Engineer: A tryptophan stands out at the binding site of our target, a YbjN domain-containing protein from Rhodopirellula baltica.

Target: MEPFVPAIWNVLHDGGIQRIEGTIPGDIHVHVSIEYLRERFGDEGDTIIVTLFDCDVFSHRLNNAEHAVSDLTAIANESLTILSTEMEGPLCRVFTGVGVLEVRCDGGAISLDSGRNVSLEELISVAEAYLDEWELRSKSSR

Starting binder: MTDEELEEAARKVAAEIAEVLARTSDEGEIEAALEEARARYFGEDDADDILRLQRRSPRGEIPNAMVRFVISLMWSEVRR

This is the structural model for those sequences.
Amino acid sequence: MEPFVPAIWNVLHDGGIQRIEGTIPGDIHVHVSIEYLRERFGDEGDTIIVTLFDCDVFSHRLNNAEHAVSDLTAIANESLTILSTEMEGPLCRVFTGVGVLEVRCDGGAISLDSGRNVSLEELISVAEAYLDEWELRSKSSR
Amino acid sequence: MTDEELEEAARKVAAEIAEVLARTSDEGEIEAALEEARARYFGEDDADDILRLQRRSPRGEIPNAMVRFVISLMWSEVRR
């Protein structure tokens, strides 16, 4: 079983980071835009929120850059896409296509911007339902 | 293609993209390289093949992060 925090990022692949709230060190709230998953929950809202507890590393380094950026507003303004994750020791490395987002924290949680809490199992189930529907639509159109 | 053949094709795409990522952060250049590599290792009408890979990735069945990375990129294009 993958660690909980990398699993959250993996299920949110293709999602865009819209906004980041919080301070380092501290709790960080990452607002992820992924419309085709978010709309399946049925309640009003546009984003899925990843809360990272007691975060002491949160920075992004472009693929060929020497130094990372740690200013949360600057990172959010990059409009980064979440693509895949891996763990490097205690560090969660989130690949964004143009760089790597590095995160170190003591766990995480998922909620919707409506305030509703969501379990990882629930999020995975929603993502799988989308893939099932996509497959049916694709085969019907052929 | 078998699941093993699909994963091998994805590994080949990942190897080419890793070289591109070492030298650029430009999304357009990365996307163009991905399209070229995808065409080289996947056949025509590859949407079902990429979906098969995508179903395995979130469940941890594809252990290599760079391979998951390219699957995610290709899936993002296919699903649109």

Analyst: That is target W134, which binder helices 3 and 4 both touch. Every structure and effect here is computed, with no experimental confirmation. Replacements are always in the binder, and the partners I name are the target's.

Engineer: If we build F to Y at position 69, would it outbind the starting design?

Analyst: Probably not; they're predicted to be even. Both rings, on helix 4, lie against L83, F95 and G97. The hydroxyl adds a hydrogen bond to the G97 backbone without evident benefit, so F69 stays.

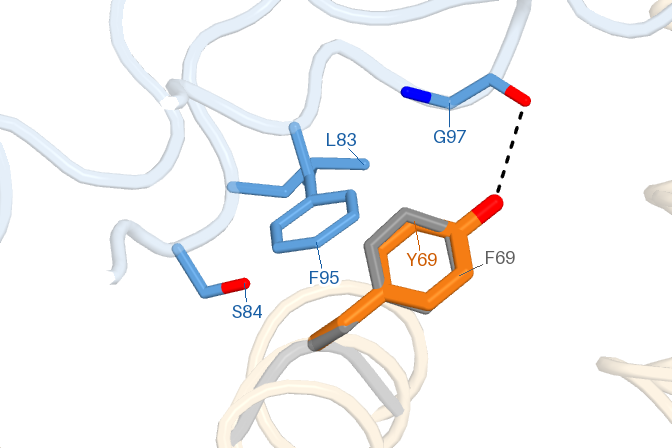
F to Y at position 69, near target L83, F95 and G97, with the old side chain gray, the new orange and target residues blue. Here and below, any dashes link polar atoms that lie close in one sampled model; the text follows the consensus of the predictions, so the two can differ.

Engineer: How does L to R at position 51 stack up?

Analyst: Behind, in the prediction. This helix 3 position keeps touching L131, W134 and E135, and arginine adds a salt bridge to E135. But binder R55 loses its own bridge to E135, and binder D48 its bridge to R142, suggesting that the added charge upsets existing pairs.

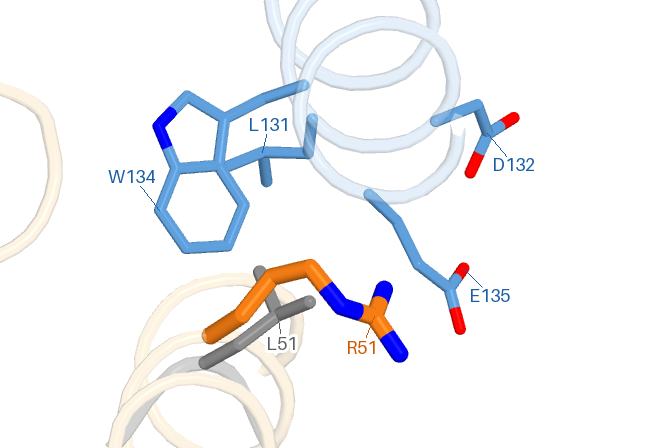
L to R at position 51, near target L131, W134 and E135.

Engineer: Tell me whether L to F at position 51 affects binding.

Analyst: It isn't predicted to. Phenylalanine covers the same three residues, so either hydrophobic side chain seems to suit. L51 stays.

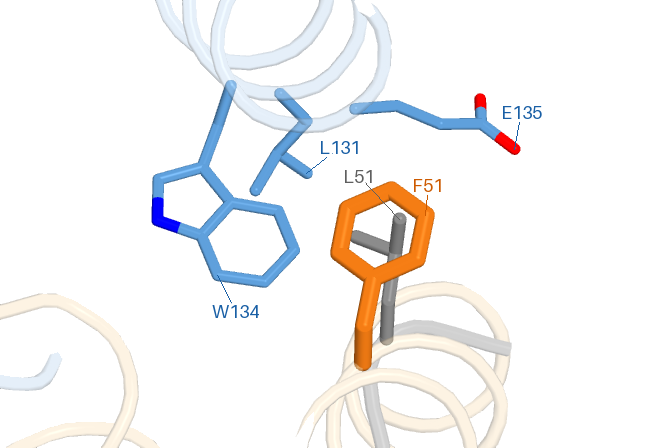
L to F at position 51, near target L131, W134 and E135.

Engineer: Would L to Y at position 21 beat the working design?

Analyst: Most likely, yes, by the prediction, and it carries forward. Leucine on helix 1 touches only N63. Tyrosine also reaches F95, G97 and G99, with hydrogen bonds to N63 and the G99 backbone. Glycines leave backbone accessible, which may suit a long ring with a polar tip.

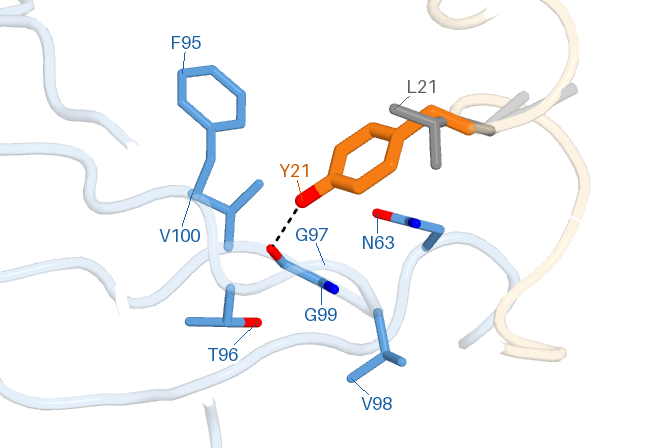
L to Y at position 21, near target N63, F95, G97 and G99.

Engineer: Where does Q to N at position 54 stand?

Analyst: Ahead on predicted binding, so N54 joins the working design. The shorter amide on helix 3 keeps the hydrogen bond to H13 and gives up touching L131. The contacts don't explain the gain.

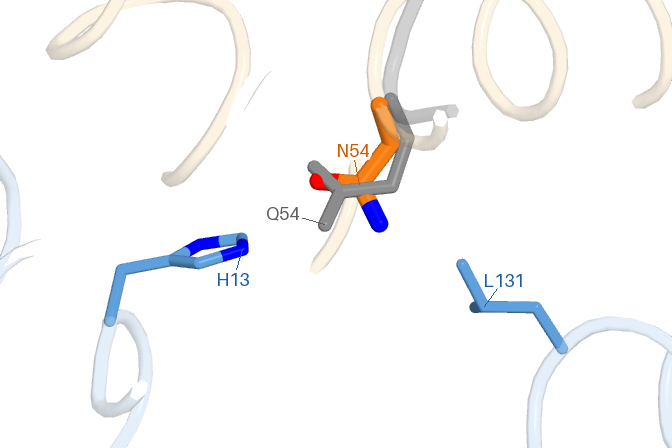
Q to N at position 54, near target H13 and L131.

Engineer: Does F to Y at position 69 matter in this background?

Analyst: It doesn't appear to, in the model. The hydroxyl again bonds to the G97 backbone, but both this ring and binder Y21 stop resting against G97. We keep F69.

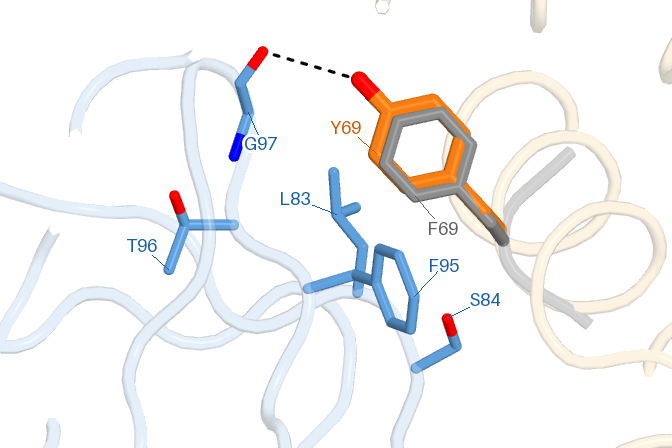
F to Y at position 69, near target L83, F95 and G97.

Engineer: Would Y to N at position 21 bind better?

Analyst: Probably not; the prediction has them even. Asparagine touches only N63, losing tyrosine's hydrogen bonds and its reach to F95, G97 and G99. Those seem dispensable here, though Y21 stays.

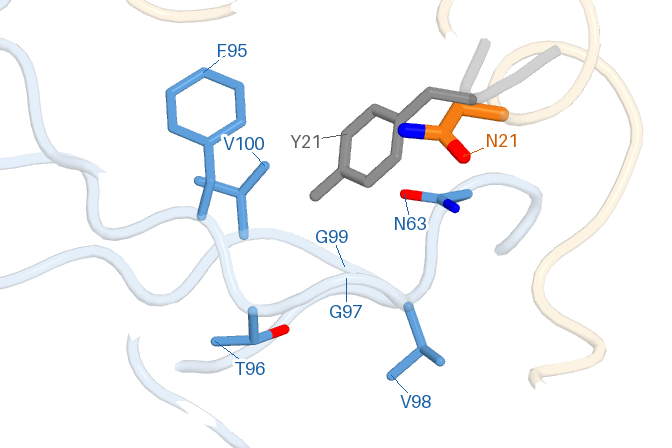
Y to N at position 21, near target N63, F95, G97 and G99.

Engineer: How does N to V at position 54 compare?

Analyst: Far behind, as predicted, with no reliable binding arrangement. Valine's side chain cannot make asparagine's hydrogen bond to H13. That loss may be responsible, but there are no trustworthy new contacts to inspect.

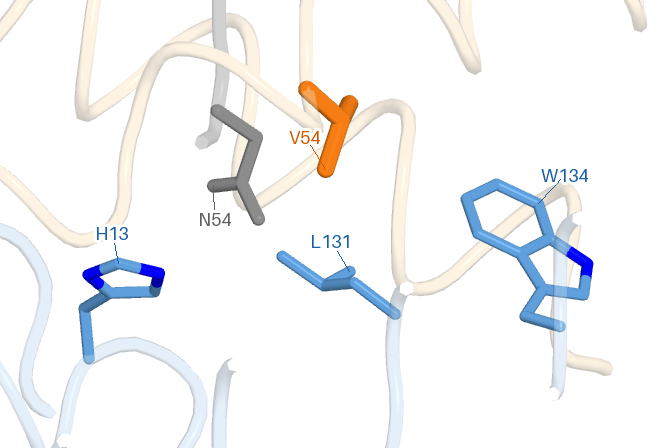
N to V at position 54, near target H13, L131 and W134.

Engineer: Tell me whether Y to L at position 21 changes binding.

Analyst: Not appreciably, in the prediction. Contact shrinks to N63 alone, so tyrosine's earlier advantage doesn't recur alongside binder N54. The working design retains Y21.

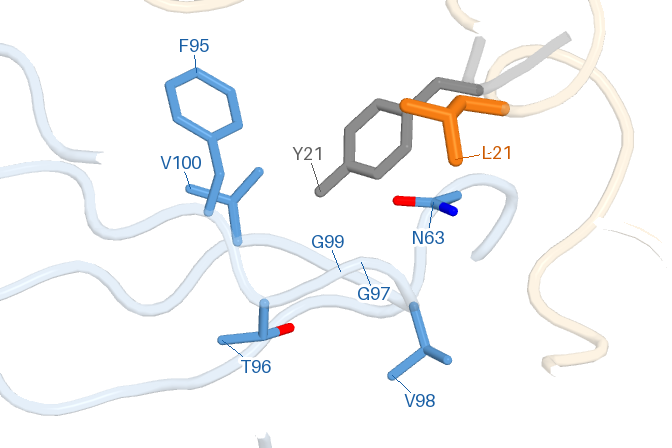
Y to L at position 21, near target N63, F95 and G99.

Engineer: If built, would R to H at position 68 come out on top?

Analyst: Most likely; predicted binding improves, and we keep it. Arginine on helix 4 bonds to the T85 backbone, whereas histidine nestles against N10 and S84. Binder S57, P58 and R59 also gain contacts with H13, A127 and E121, respectively. The compact ring may let that stretch settle closer.

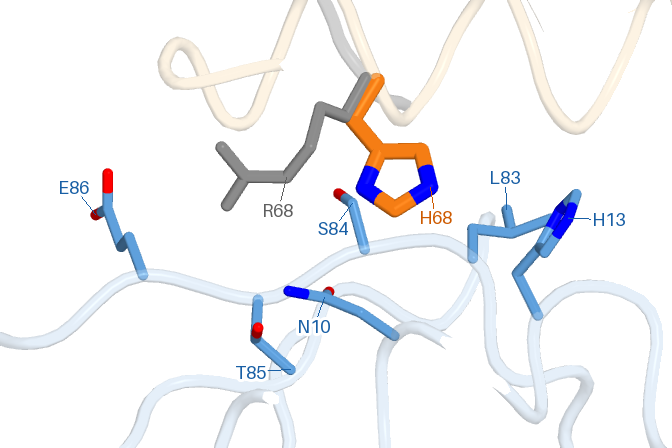
R to H at position 68, near target N10, S84 and T85.

Engineer: How does G to K at position 60 fare?

Analyst: Far behind, by the prediction. This loop glycine only grazes E2, and lysine finds no lasting partner. The binder shifts, and its Y21 leaves N63 and F95. Perhaps the loop needs glycine's backbone freedom.

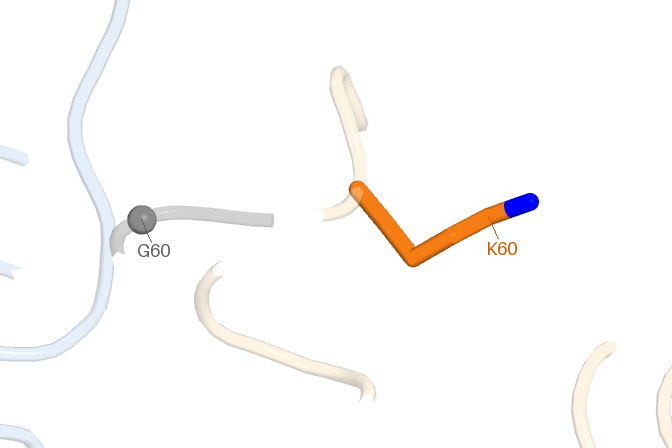
G to K at position 60, with the old binder laid onto the new pose and no target residue close enough to draw.

Engineer: With binder H68 present, does Y to L at position 21 have an effect?

Analyst: None is apparent in the prediction. Tyrosine's broad contact, now including V100, gives way to a light brush with N63, N64 and G97. More contact evidently needn't help. Y21 remains.

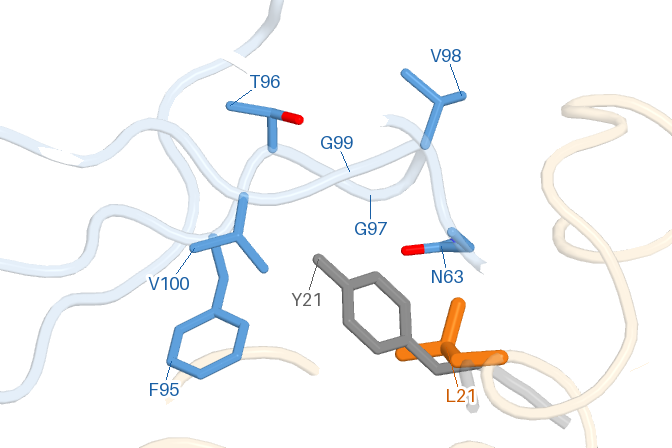
Y to L at position 21, near target N63, G97 and V100.

Engineer: Would H to F at position 68 beat the working design?

Analyst: Probably not; it's predicted to fall far short. Phenylalanine keeps N10 and S84 and adds H13 and L83, but binder Y21 loses F95 and its hydrogen bonds to N63 and G99. A bigger, nonpolar ring may seat the binder differently.

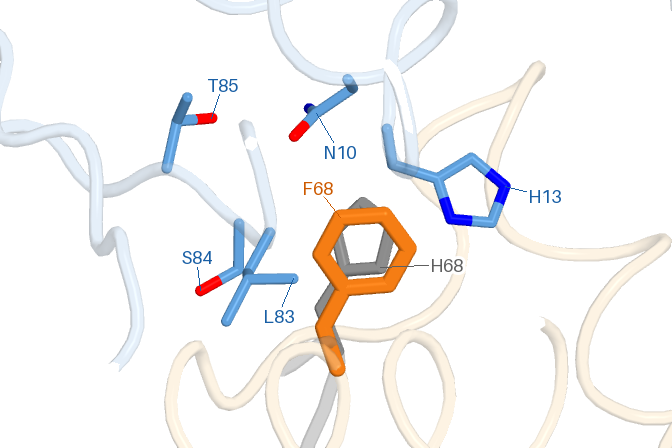
H to F at position 68, near target N10, H13, L83 and S84.

Engineer: How does E to W at position 27 measure up?

Analyst: Roughly level, as modelled. Glutamate on helix 2 hardly reaches V98. Tryptophan covers L83, G97 and V98, while binder Y21 stops resting on G99, possibly an even trade. E27 stays.

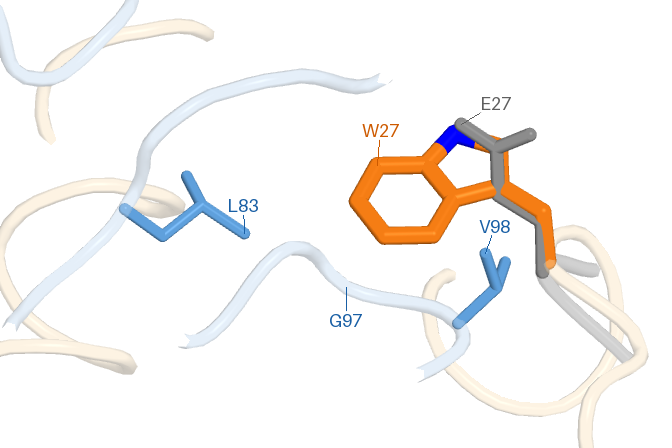
E to W at position 27, near target L83, G97 and V98.

Engineer: Tell me whether P to D at position 58 affects binding.

Analyst: It seems to: predicted binding weakens. The loop proline rests on A127. Aspartate bonds to H13 instead, while binder S57 loses packing against H13 and binder R59 loses E121 and I124. Proline's rigidity may hold these neighbors in place.

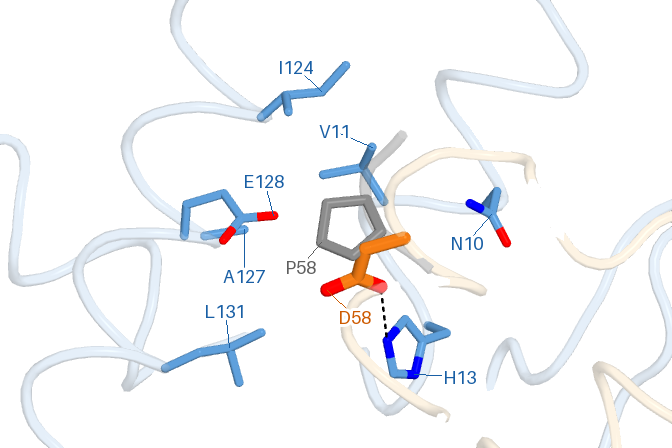
P to D at position 58, near target H13, I124 and A127.

Engineer: Would S to L at position 57 make a stronger binder?

Analyst: Probably not; the prediction puts it far below. Serine, ending helix 3, touches and hydrogen-bonds to H13. Leucine only touches it, and binder S72 loses its bond to H13 too. Nonpolar bulk likely disturbs this polar cluster.

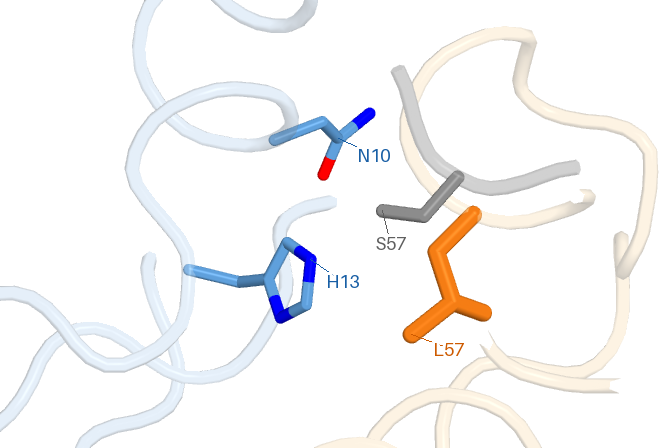
S to L at position 57, near target N10 and H13.

Engineer: Where does V to D at position 78 land?

Analyst: Far behind, and the prediction yields no dependable pose. Valine on helix 4 leans on W134. A carboxylate is plausibly a poor partner for that aromatic surface, though no new contacts can confirm it.

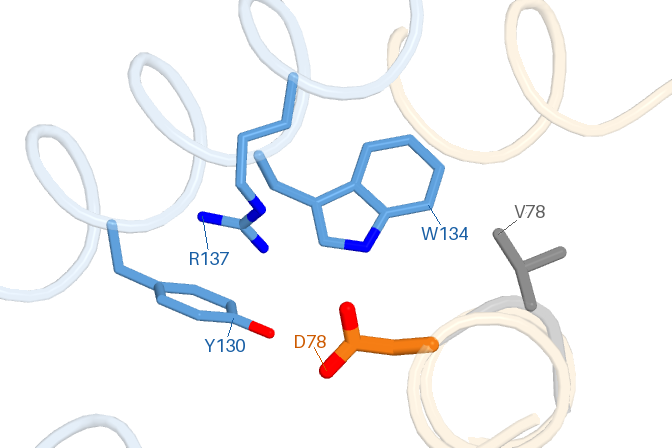
V to D at position 78, laid onto the earlier design's pose, near target Y130, W134 and R137.

Engineer: Does R to Q at position 79 alter binding?

Analyst: It doesn't appear to, in the model. Arginine on helix 4 forms a salt bridge with D14 and touches Y36. Glutamine hydrogen-bonds to D14, Y36 and Y130, which may compensate. R79 stays.

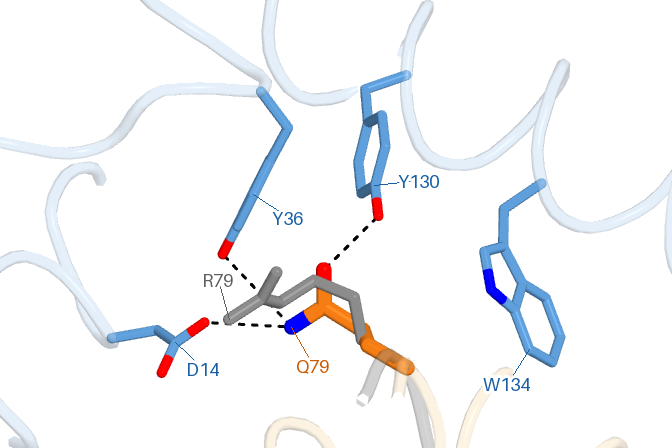
R to Q at position 79, near target D14, Y36 and Y130.

Engineer: Which design is best overall?

Analyst: The one carrying Y21, N54 and H68, predicted to bind far better than the start, with a confidently modelled interface.

Final binder: MTDEELEEAARKVAAEIAEVYARTSDEGEIEAALEEARARYFGEDDADDILRLNRRSPRGEIPNAMVHFVISLMWSEVRR

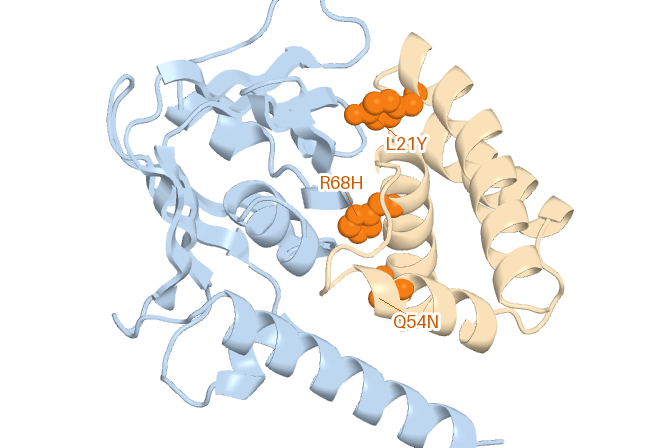
The final complex, target pale blue and binder pale orange, with side chains that differ from the start as orange spheres.

Engineer: What does this target want from a binder?

Analyst: The predictions favor small polar side chains around target H13, supplied by binder N54, S57 and S72, and histidine at position 68 against target N10 and S84. They favor hydrophobic cover for target W134, from leucine or phenylalanine at 51 and valine at 78, and an aromatic ring at 69 over target L83 and F95. Binder P58 and G60 appear to shape the loop that presents R59 to the target's glutamates.

Positions 21, 27 and 79 tolerate the alternatives tried, and tyrosine at 21 helps only in the starting background. The predictions disfavor valine at 54, leucine at 57, phenylalanine at 68, charges at 51 or 78 beside target W134, and charged replacements for the loop's proline or glycine.